# Substitutions in a minibinder against a polyketide cyclase

The target is a polyketide cyclase from Phycisphaerae bacterium.

Target sequence: MPSFEITRIVDASVQRVFDVFTDIDNLGNYCKDIVKIEHLTAGPIAAGTKFKETRQVFGRESTETLTVEEFDPPDHWAISGEFGGMVFMTRFDLQPEGDGTRLIVRTTVKPTNPLAWIMSLFSPLFMGSMKKAMKRETDIFASVADGTWTDPDVEESDESESAD

Starting minibinder sequence: SIVEELIDIAKEIRDAYENNPDDVSEFKRLFRRFHDAIKNGMKSTKDPKEKKEYKDMLPMSRFVRDMVLDELGDDDDDDDDFDFDDDD

Predicted starting complex, target first:
Amino acid sequence: MPSFEITRIVDASVQRVFDVFTDIDNLGNYCKDIVKIEHLTAGPIAAGTKFKETRQVFGRESTETLTVEEFDPPDHWAISGEFGGMVFMTRFDLQPEGDGTRLIVRTTVKPTNPLAWIMSLFSPLFMGSMKKAMKRETDIFASVADGTWTDPDVEESDESESAD
Amino acid sequence: SIVEELIDIAKEIRDAYENNPDDVSEFKRLFRRFHDAIKNGMKSTKDPKEKKEYKDMLPMSRFVRDMVLDELGDDDDDDDDFDFDDDD
């Protein structure tokens, strides 16, 4: 099964990192690709929580149903989603490291559609791209956790970037 | 068969990645062939389950193409055939 792993040292406490990464309703305030979150289950986030996440990627909106498979604050959590005949499972593990946090992100992709197995013949090609996209997103939320995040919309609405 | 065609194209994509990973034009051609073969499979099967399996692969095929070409730095994407009216 194709998989990738990202390790990031974050200059913030384990609890802070956990809180930022699991604050589902506010993820779109930081990662602008996330357009909308729609809860499908009631109550606080826990194992079994389901929600829809709408993203704008490559000029399209795509909506996926995500399931929280594990939720063990502040040590780890895991989410899964199904797209295109494949199940994506991502697990986040947090370990103290000095004054900060060692964040380990692991994604595994499992074909559930017999035809989707054919794409595994070139999986290193797209798994690398997926890892790069996940790393960019992880870096955004890590920057929120350590207090270094800057809002690109403020620069855009100032027209400093659109000053061309 | 369509399945055999898909396997053959997937092997060509793998071989292109291993042997000439910077050839953007070849990847565009191969991903287009892969996507079209999925559409042909969807049209030619009568089994509703198999038809859905093909249909489910269309957005993944498009997404993988876009991810790979973005990684190769190809922002000049004037191959619009992936973007026209076979959307779900």

Nothing here has been tested at the bench: all structures and all effects on binding are a model's predictions.

## Round 1: M60S, D83T

M60S and D83T leave predicted affinity about the same. Binder Met60, in helix 3, lies against target Phe83, Gly84, Phe88 and Met119. Serine loses Phe88 and Met119 but hydrogen-bonds to the Gly84 backbone, while binder Ser61 picks up Met119, so gains may offset losses. Binder loop position 83 has no steady target contact in either form. The starting design remains the parent.

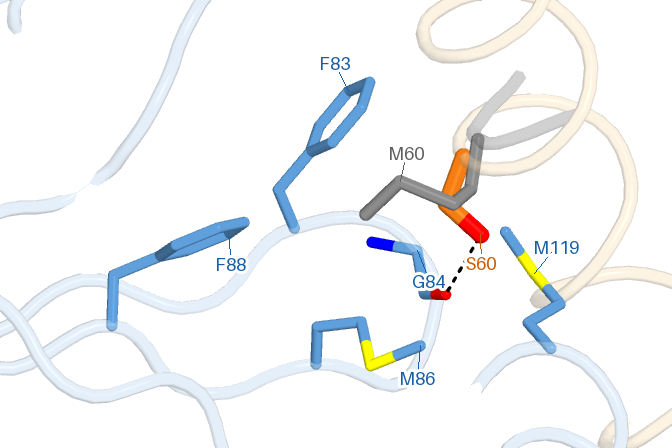
M60S near target Phe83, Gly84, Phe88 and Met119, with the old side chain gray, the new one orange and target residues blue. Dashes in these pictures mark polar contacts in a single prediction; the description keeps to bonds found in a majority of the models.

## Round 2: A10D, E53F, F63L

Together, A10D, E53F and F63L are predicted to impair binding severely. In the parent, binder Ala10 meets target Leu121 and Phe122, Glu53 meets target Asn113 and Pro114, and Phe63 meets target Phe58 and Phe83. The variant cannot be placed reliably on the target, so its contacts are unknown. Pushing an aspartate against nonpolar side chains is one plausible cost. All three substitutions are dropped.

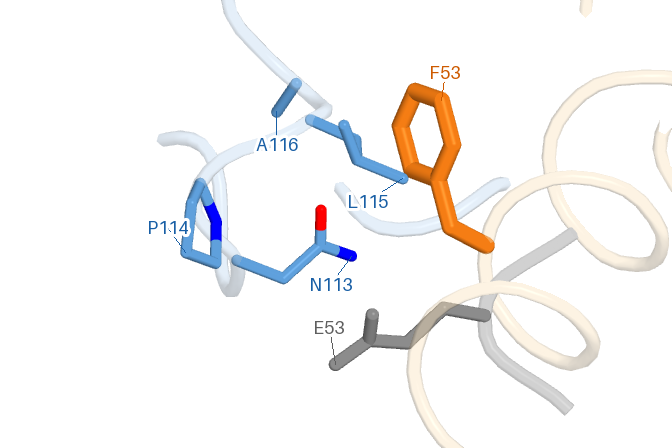
E53F with target Asn113, Pro114, Leu115 and Ala116.

## Round 3: Y17H, M60F

With Y17H and M60F, predicted affinity increases. In helix 1, binder His17 touches target Pro124 and Leu125, as tyrosine does. Binder Phe60 keeps all of methionine's partners and also reaches target Met86 and Phe126. The ring probably fills this aromatic, methionine-rich pocket more completely, although its effect is not separated from that of His17. This variant becomes the parent.

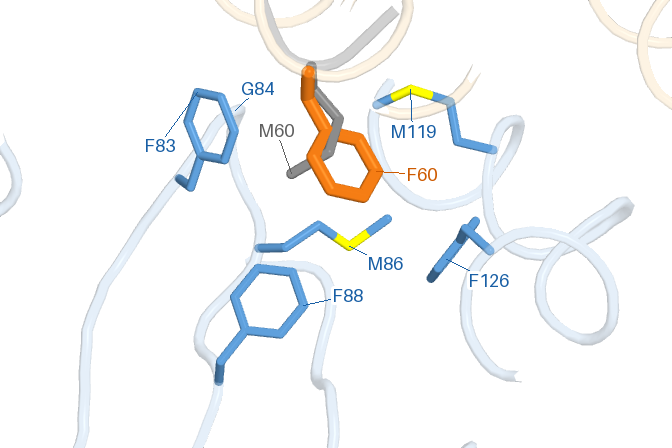
M60F among target Phe83, Gly84, Met86, Phe88, Met119 and Phe126.

## Round 4: M57Q, P59M

The pair M57Q and P59M makes little difference to predicted binding. In helix 3, binder Gln57 retains methionine's contacts with target Leu115 and Met119 and adds a hydrogen bond to the Leu115 backbone. Binder Met59 gives up proline's contact with target Phe83 and finds no lasting replacement. Position 57 appears to tolerate a polar side chain, but the parent stays.

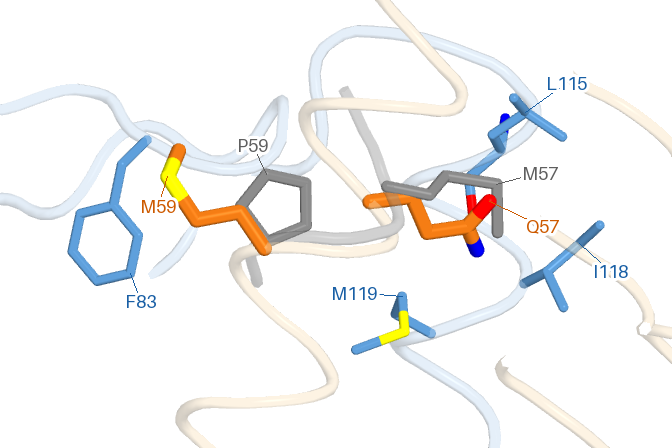
M57Q and P59M with target Phe83, Leu115, Ile118 and Met119.

## Round 5: A10P, D70E, E71Q

Predicted affinity decreases with A10P, D70E and E71Q. Binder Pro10 still meets target Leu121 and Phe122, and binder Glu70 still meets target Phe58. Binder Gln71 keeps the hydrogen bond to target Ser129 and adds one to the Leu125 backbone, but loses the salt bridge with target Lys132. Either that lost charge pair or proline's strain on helix 1 could be responsible. The set is discarded.

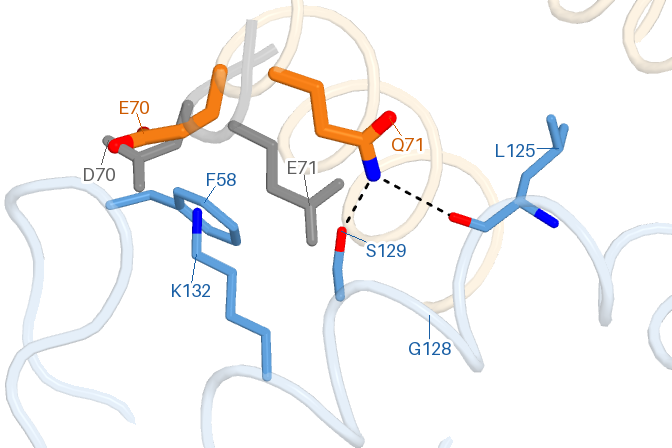
E71Q and D70E near target Phe58, Leu125, Ser129 and Lys132.

## Round 6: E50K, D56E

E50K with D56E is predicted to leave binding essentially unchanged. Binder position 50 only grazes target Leu115, whichever charge it carries. The longer Glu56 rests on target Gly84, which aspartate merely brushes, but brings its negative charge near target Glu82. Repulsion may cancel the added contact, and the parent is retained.

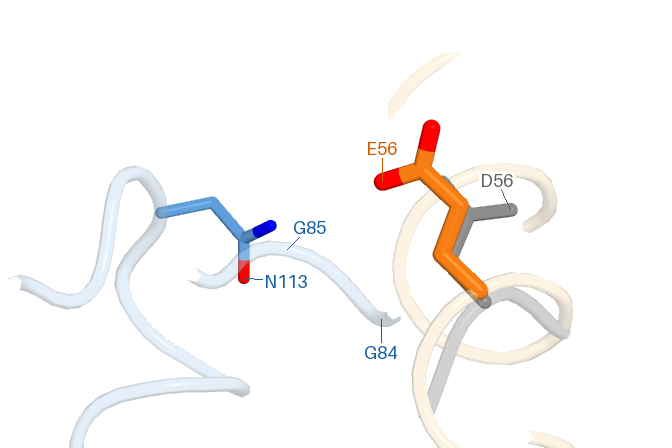
D56E beside target Gly84, Gly85 and Asn113.

## Round 7: K11W, H17L, M57T

After K11W, H17L and M57T, predicted affinity holds roughly steady. Binder Trp11 settles against target Leu121, which lysine hardly reaches. Binder Leu17 keeps target Leu125 but loses Pro124, while binder Arg14 takes up Pro124 and hydrogen-bonds to the Leu121 backbone. Binder Thr57 preserves contact with target Leu115 and Met119, again suggesting that methionine is dispensable here. Nothing is carried forward.

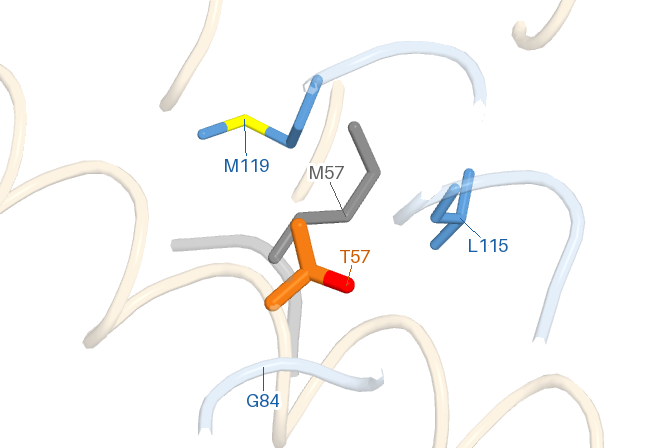
M57T with target Gly84, Leu115 and Met119.

## Round 8: K11L, F60W

K11L and F60W have no clear effect on predicted binding. Binder Leu11 makes fuller contact with target Leu121, as tryptophan does, again without evident benefit. Binder Trp60 keeps phenylalanine's partners except target Met86, and binder Pro59 loses target Phe83. The pocket seems able to accommodate a larger ring without rewarding it, so the parent keeps Phe60.

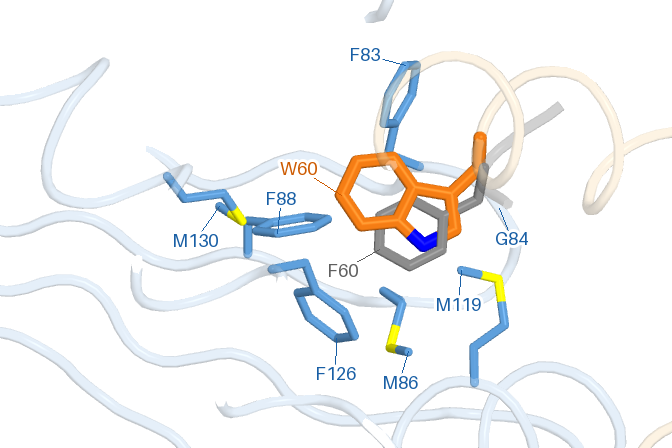
F60W among target Phe83, Met86, Phe88, Met119, Phe126 and Met130.

## Round 9: F34L, E50V, D70G

Predicted affinity is much the same with F34L, E50V and D70G. In helix 2, binder Leu34 holds target Met119 and Phe122 but no longer reaches Ile118. Binder Val50 loses a marginal contact with target Leu115, and binder Gly70 loses target Phe58. These lost contacts apparently contribute little. The parent is unchanged.

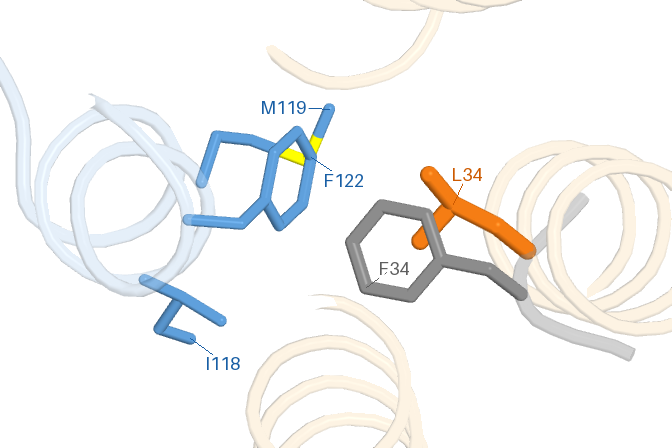
F34L next to target Ile118, Met119 and Phe122.

## Round 10: H17I, D56Q

H17I and D56Q are predicted to impair binding. Binder Ile17 stays on target Leu125 but exchanges Pro124 for Phe122. Binder Gln56 replaces a glancing contact at target Gly84 with a hydrogen bond to Asn113. Isoleucine branches close to the backbone and may fit helix 1 less well than leucine, but the contacts do not settle the cause. Neither substitution is kept.

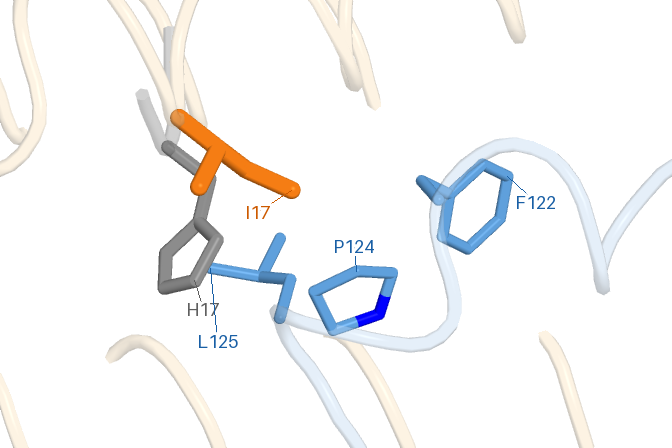
H17I with target Phe122, Pro124 and Leu125.

## Round 11: I7R, F60R, F63D

With I7R, F60R and F63D, predicted affinity decreases. Binder Arg7 only skims target Ile118, where isoleucine sits firmly. Binder Arg60 forms a salt bridge with target Glu64 but loses Met86, Phe88, Met119 and Phe126. Binder Asp63 pairs with the target's own Arg60 and leaves Phe58 and Phe83. The new salt bridges apparently cannot repay so much lost nonpolar packing, and the parent stands.

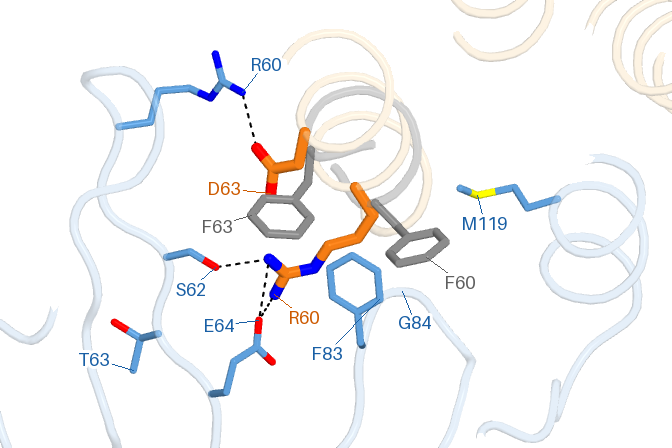
F60R and F63D near target Arg60, Glu64, Phe83, Gly84 and Met119.

## Round 12: L6F, E50Q, F60Y

L6F, E50Q and F60Y bring a large decrease in predicted affinity. Binder Phe6 keeps target Ile118 and adds Leu115, while binder Gln50 loses a faint Leu115 contact. Binder Tyr60 stays in the pocket but loses target Phe88, and binder His17 loses target Pro124. These modest changes do not readily explain so large a drop; a poorly accommodated hydroxyl or crowding by Phe6 may contribute. The variant is set aside.

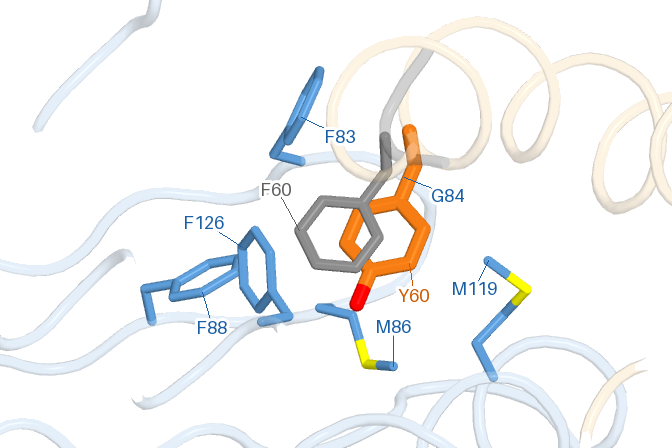
F60Y among target Phe83, Met86, Phe88, Met119 and Phe126.

## Round 13: H17F, D66I

The combination of H17F and D66I is predicted to impair binding. Binder Phe17 meets target Pro124 and Leu125 just as histidine does. Binder Ile66 stays against target Phe58 but cannot make aspartate's salt bridge with target Arg60, and binder Phe63 and Met67 both lose Phe58. This points toward a disturbance around position 66, without excluding a cost from Phe17. The parent remains.

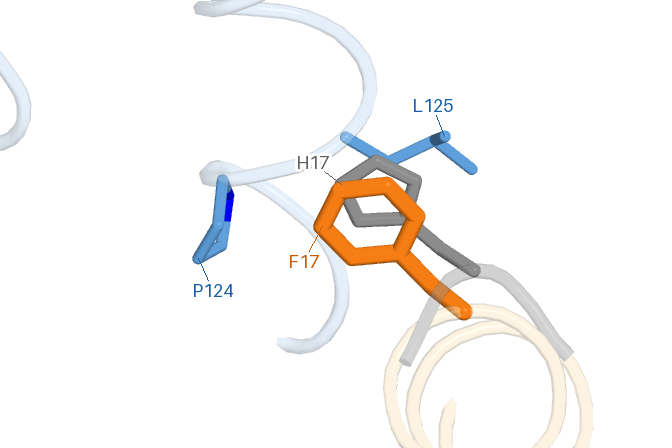
H17F beside target Pro124 and Leu125.

## Round 14: N20H, E53Q, P59K

N20H, E53Q and P59K are predicted to improve binding. Binder loop position 20 has no persistent target contact before or after. Binder Gln53 keeps target Asn113 and adds Leu115, whose nonpolar surface may prefer an uncharged neighbor. Binder Lys59 retains target Phe83 and gains a salt bridge with target Glu64.

Nearby, binder Asp56, Met57 and Ser61 gain contacts with target Gly84, Ile118 and Met119, respectively. Replacing Pro59 with methionine brings no gain in round 4, so the charge pair is a likelier explanation than proline removal alone, though no substitution is isolated. All three enter the new parent.

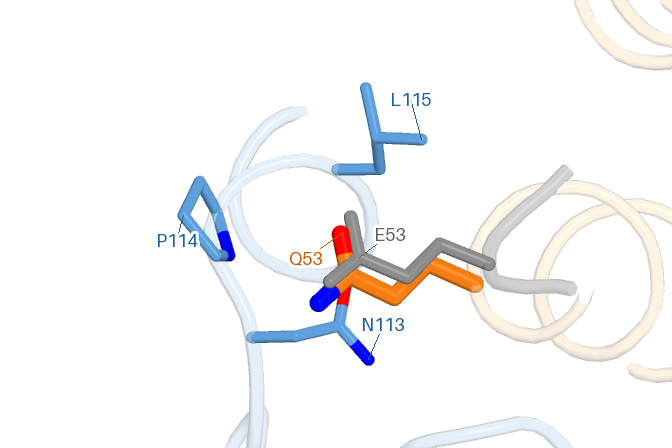
E53Q with target Asn113, Pro114 and Leu115.

## Round 15: A10Y, F60Q, F63A

Predicted affinity decreases sharply with A10Y, F60Q and F63A. Binder Tyr10 keeps alanine's partners and hydrogen-bonds to the backbone of target Leu121. Binder Gln60, however, retains only target Phe83 and Met119, and binder Ala63 loses target Phe58. Binder Arg14, His17 and Phe27 also lose target Phe122, Pro124 and Leu125, respectively. Removing both rings probably hollows out the interface, while the bulky tyrosine may displace its neighbors. None is adopted.

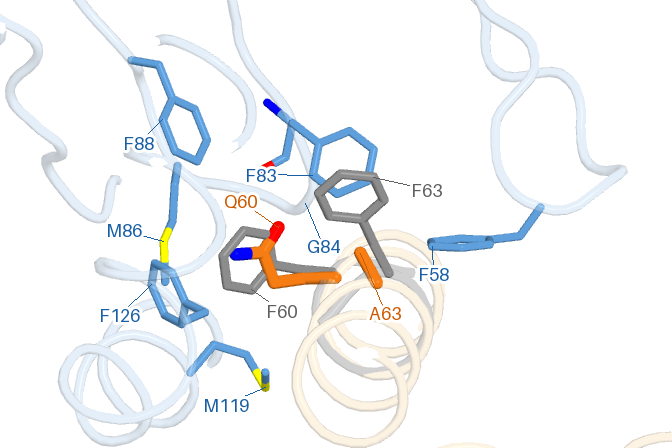
F60Q and F63A near target Phe58, Phe83, Phe88, Met119 and Phe126.

## Round 16: F63I, V64Y

F63I and V64Y are predicted to impair binding greatly. Binder Ile63 keeps target Phe83 but trades Phe58 for Val57. Binder Tyr64 extends beyond valine's partner, target Phe126, to Phe122 and Leu125, and hydrogen-bonds to the Phe122 backbone. Meanwhile binder His17, Phe27 and Phe31 lose target Pro124, Leu125 and Phe122, respectively, suggesting that tyrosine wedges into an already full space. The parent is kept.

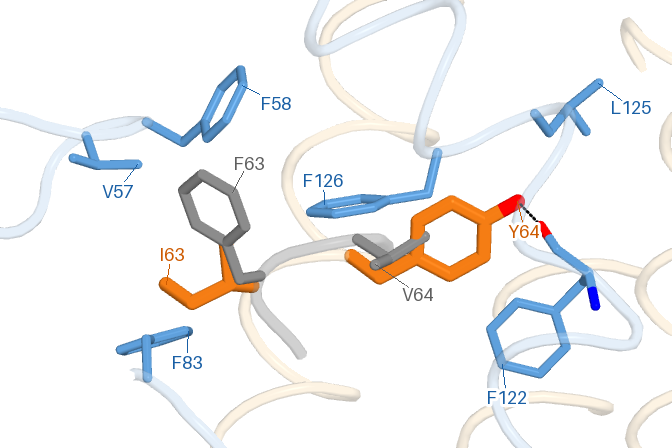
V64Y and F63I with target Val57, Phe58, Phe83, Phe122, Leu125 and Phe126.

## The final design and what the target favors

The best design is the round 14 variant. It carries Y17H, N20H, E53Q, P59K and M60F, has higher predicted affinity than the start, and its interface is modelled with confidence.

Final sequence: SIVEELIDIAKEIRDAHENHPDDVSEFKRLFRRFHDAIKNGMKSTKDPKEKKQYKDMLKFSRFVRDMVLDELGDDDDDDDDFDFDDDD

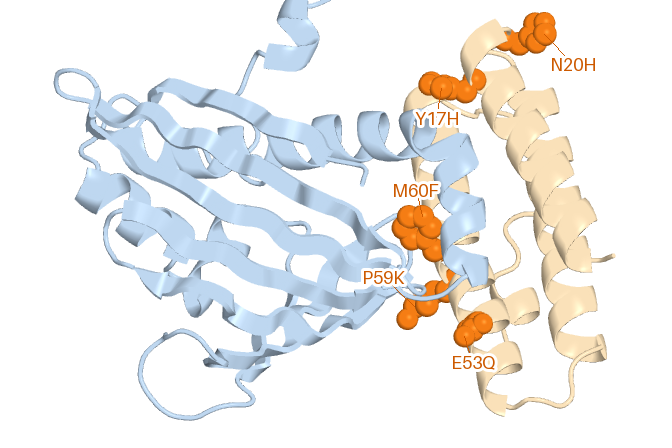
The whole final complex, with the target pale blue, the binder pale orange and side chains that differ from the start as orange spheres.

The predictions favor a nonpolar core centered on binder helix 3, although every round combines substitutions, so preferences at single positions are inferences. Binder position 60 is well served by phenylalanine, which reaches target Phe83, Met86, Phe88, Met119 and Phe126. Tryptophan is tolerated, and serine is comparable to the original methionine, but variants replacing Phe60 with arginine, glutamine or tyrosine all fare worse. So does every variant replacing binder Phe63, which spans target Phe58 and Phe83.

Against the helical target surface from Ile118 to Phe126, the predictions favor compact side chains at binder Ala10 and Val64, supported by nonpolar Leu6, Ile7, Phe27 and Phe31. Histidine or leucine suits binder position 17. At the rim they favor complementary charges, with binder Lys59 facing target Glu64 and binder Glu71 facing target Lys132, along with keeping binder Asp66 beside target Phe58. Binder positions 11, 34 and 57 tolerate the replacements tried.

The changes to avoid, by these predictions, are charges in the nonpolar core, aspartate or proline at binder position 10, and extra bulk at positions 6, 10 or 64. A new hydrogen bond or salt bridge is not expected to improve binding when it comes at the cost of aromatic packing.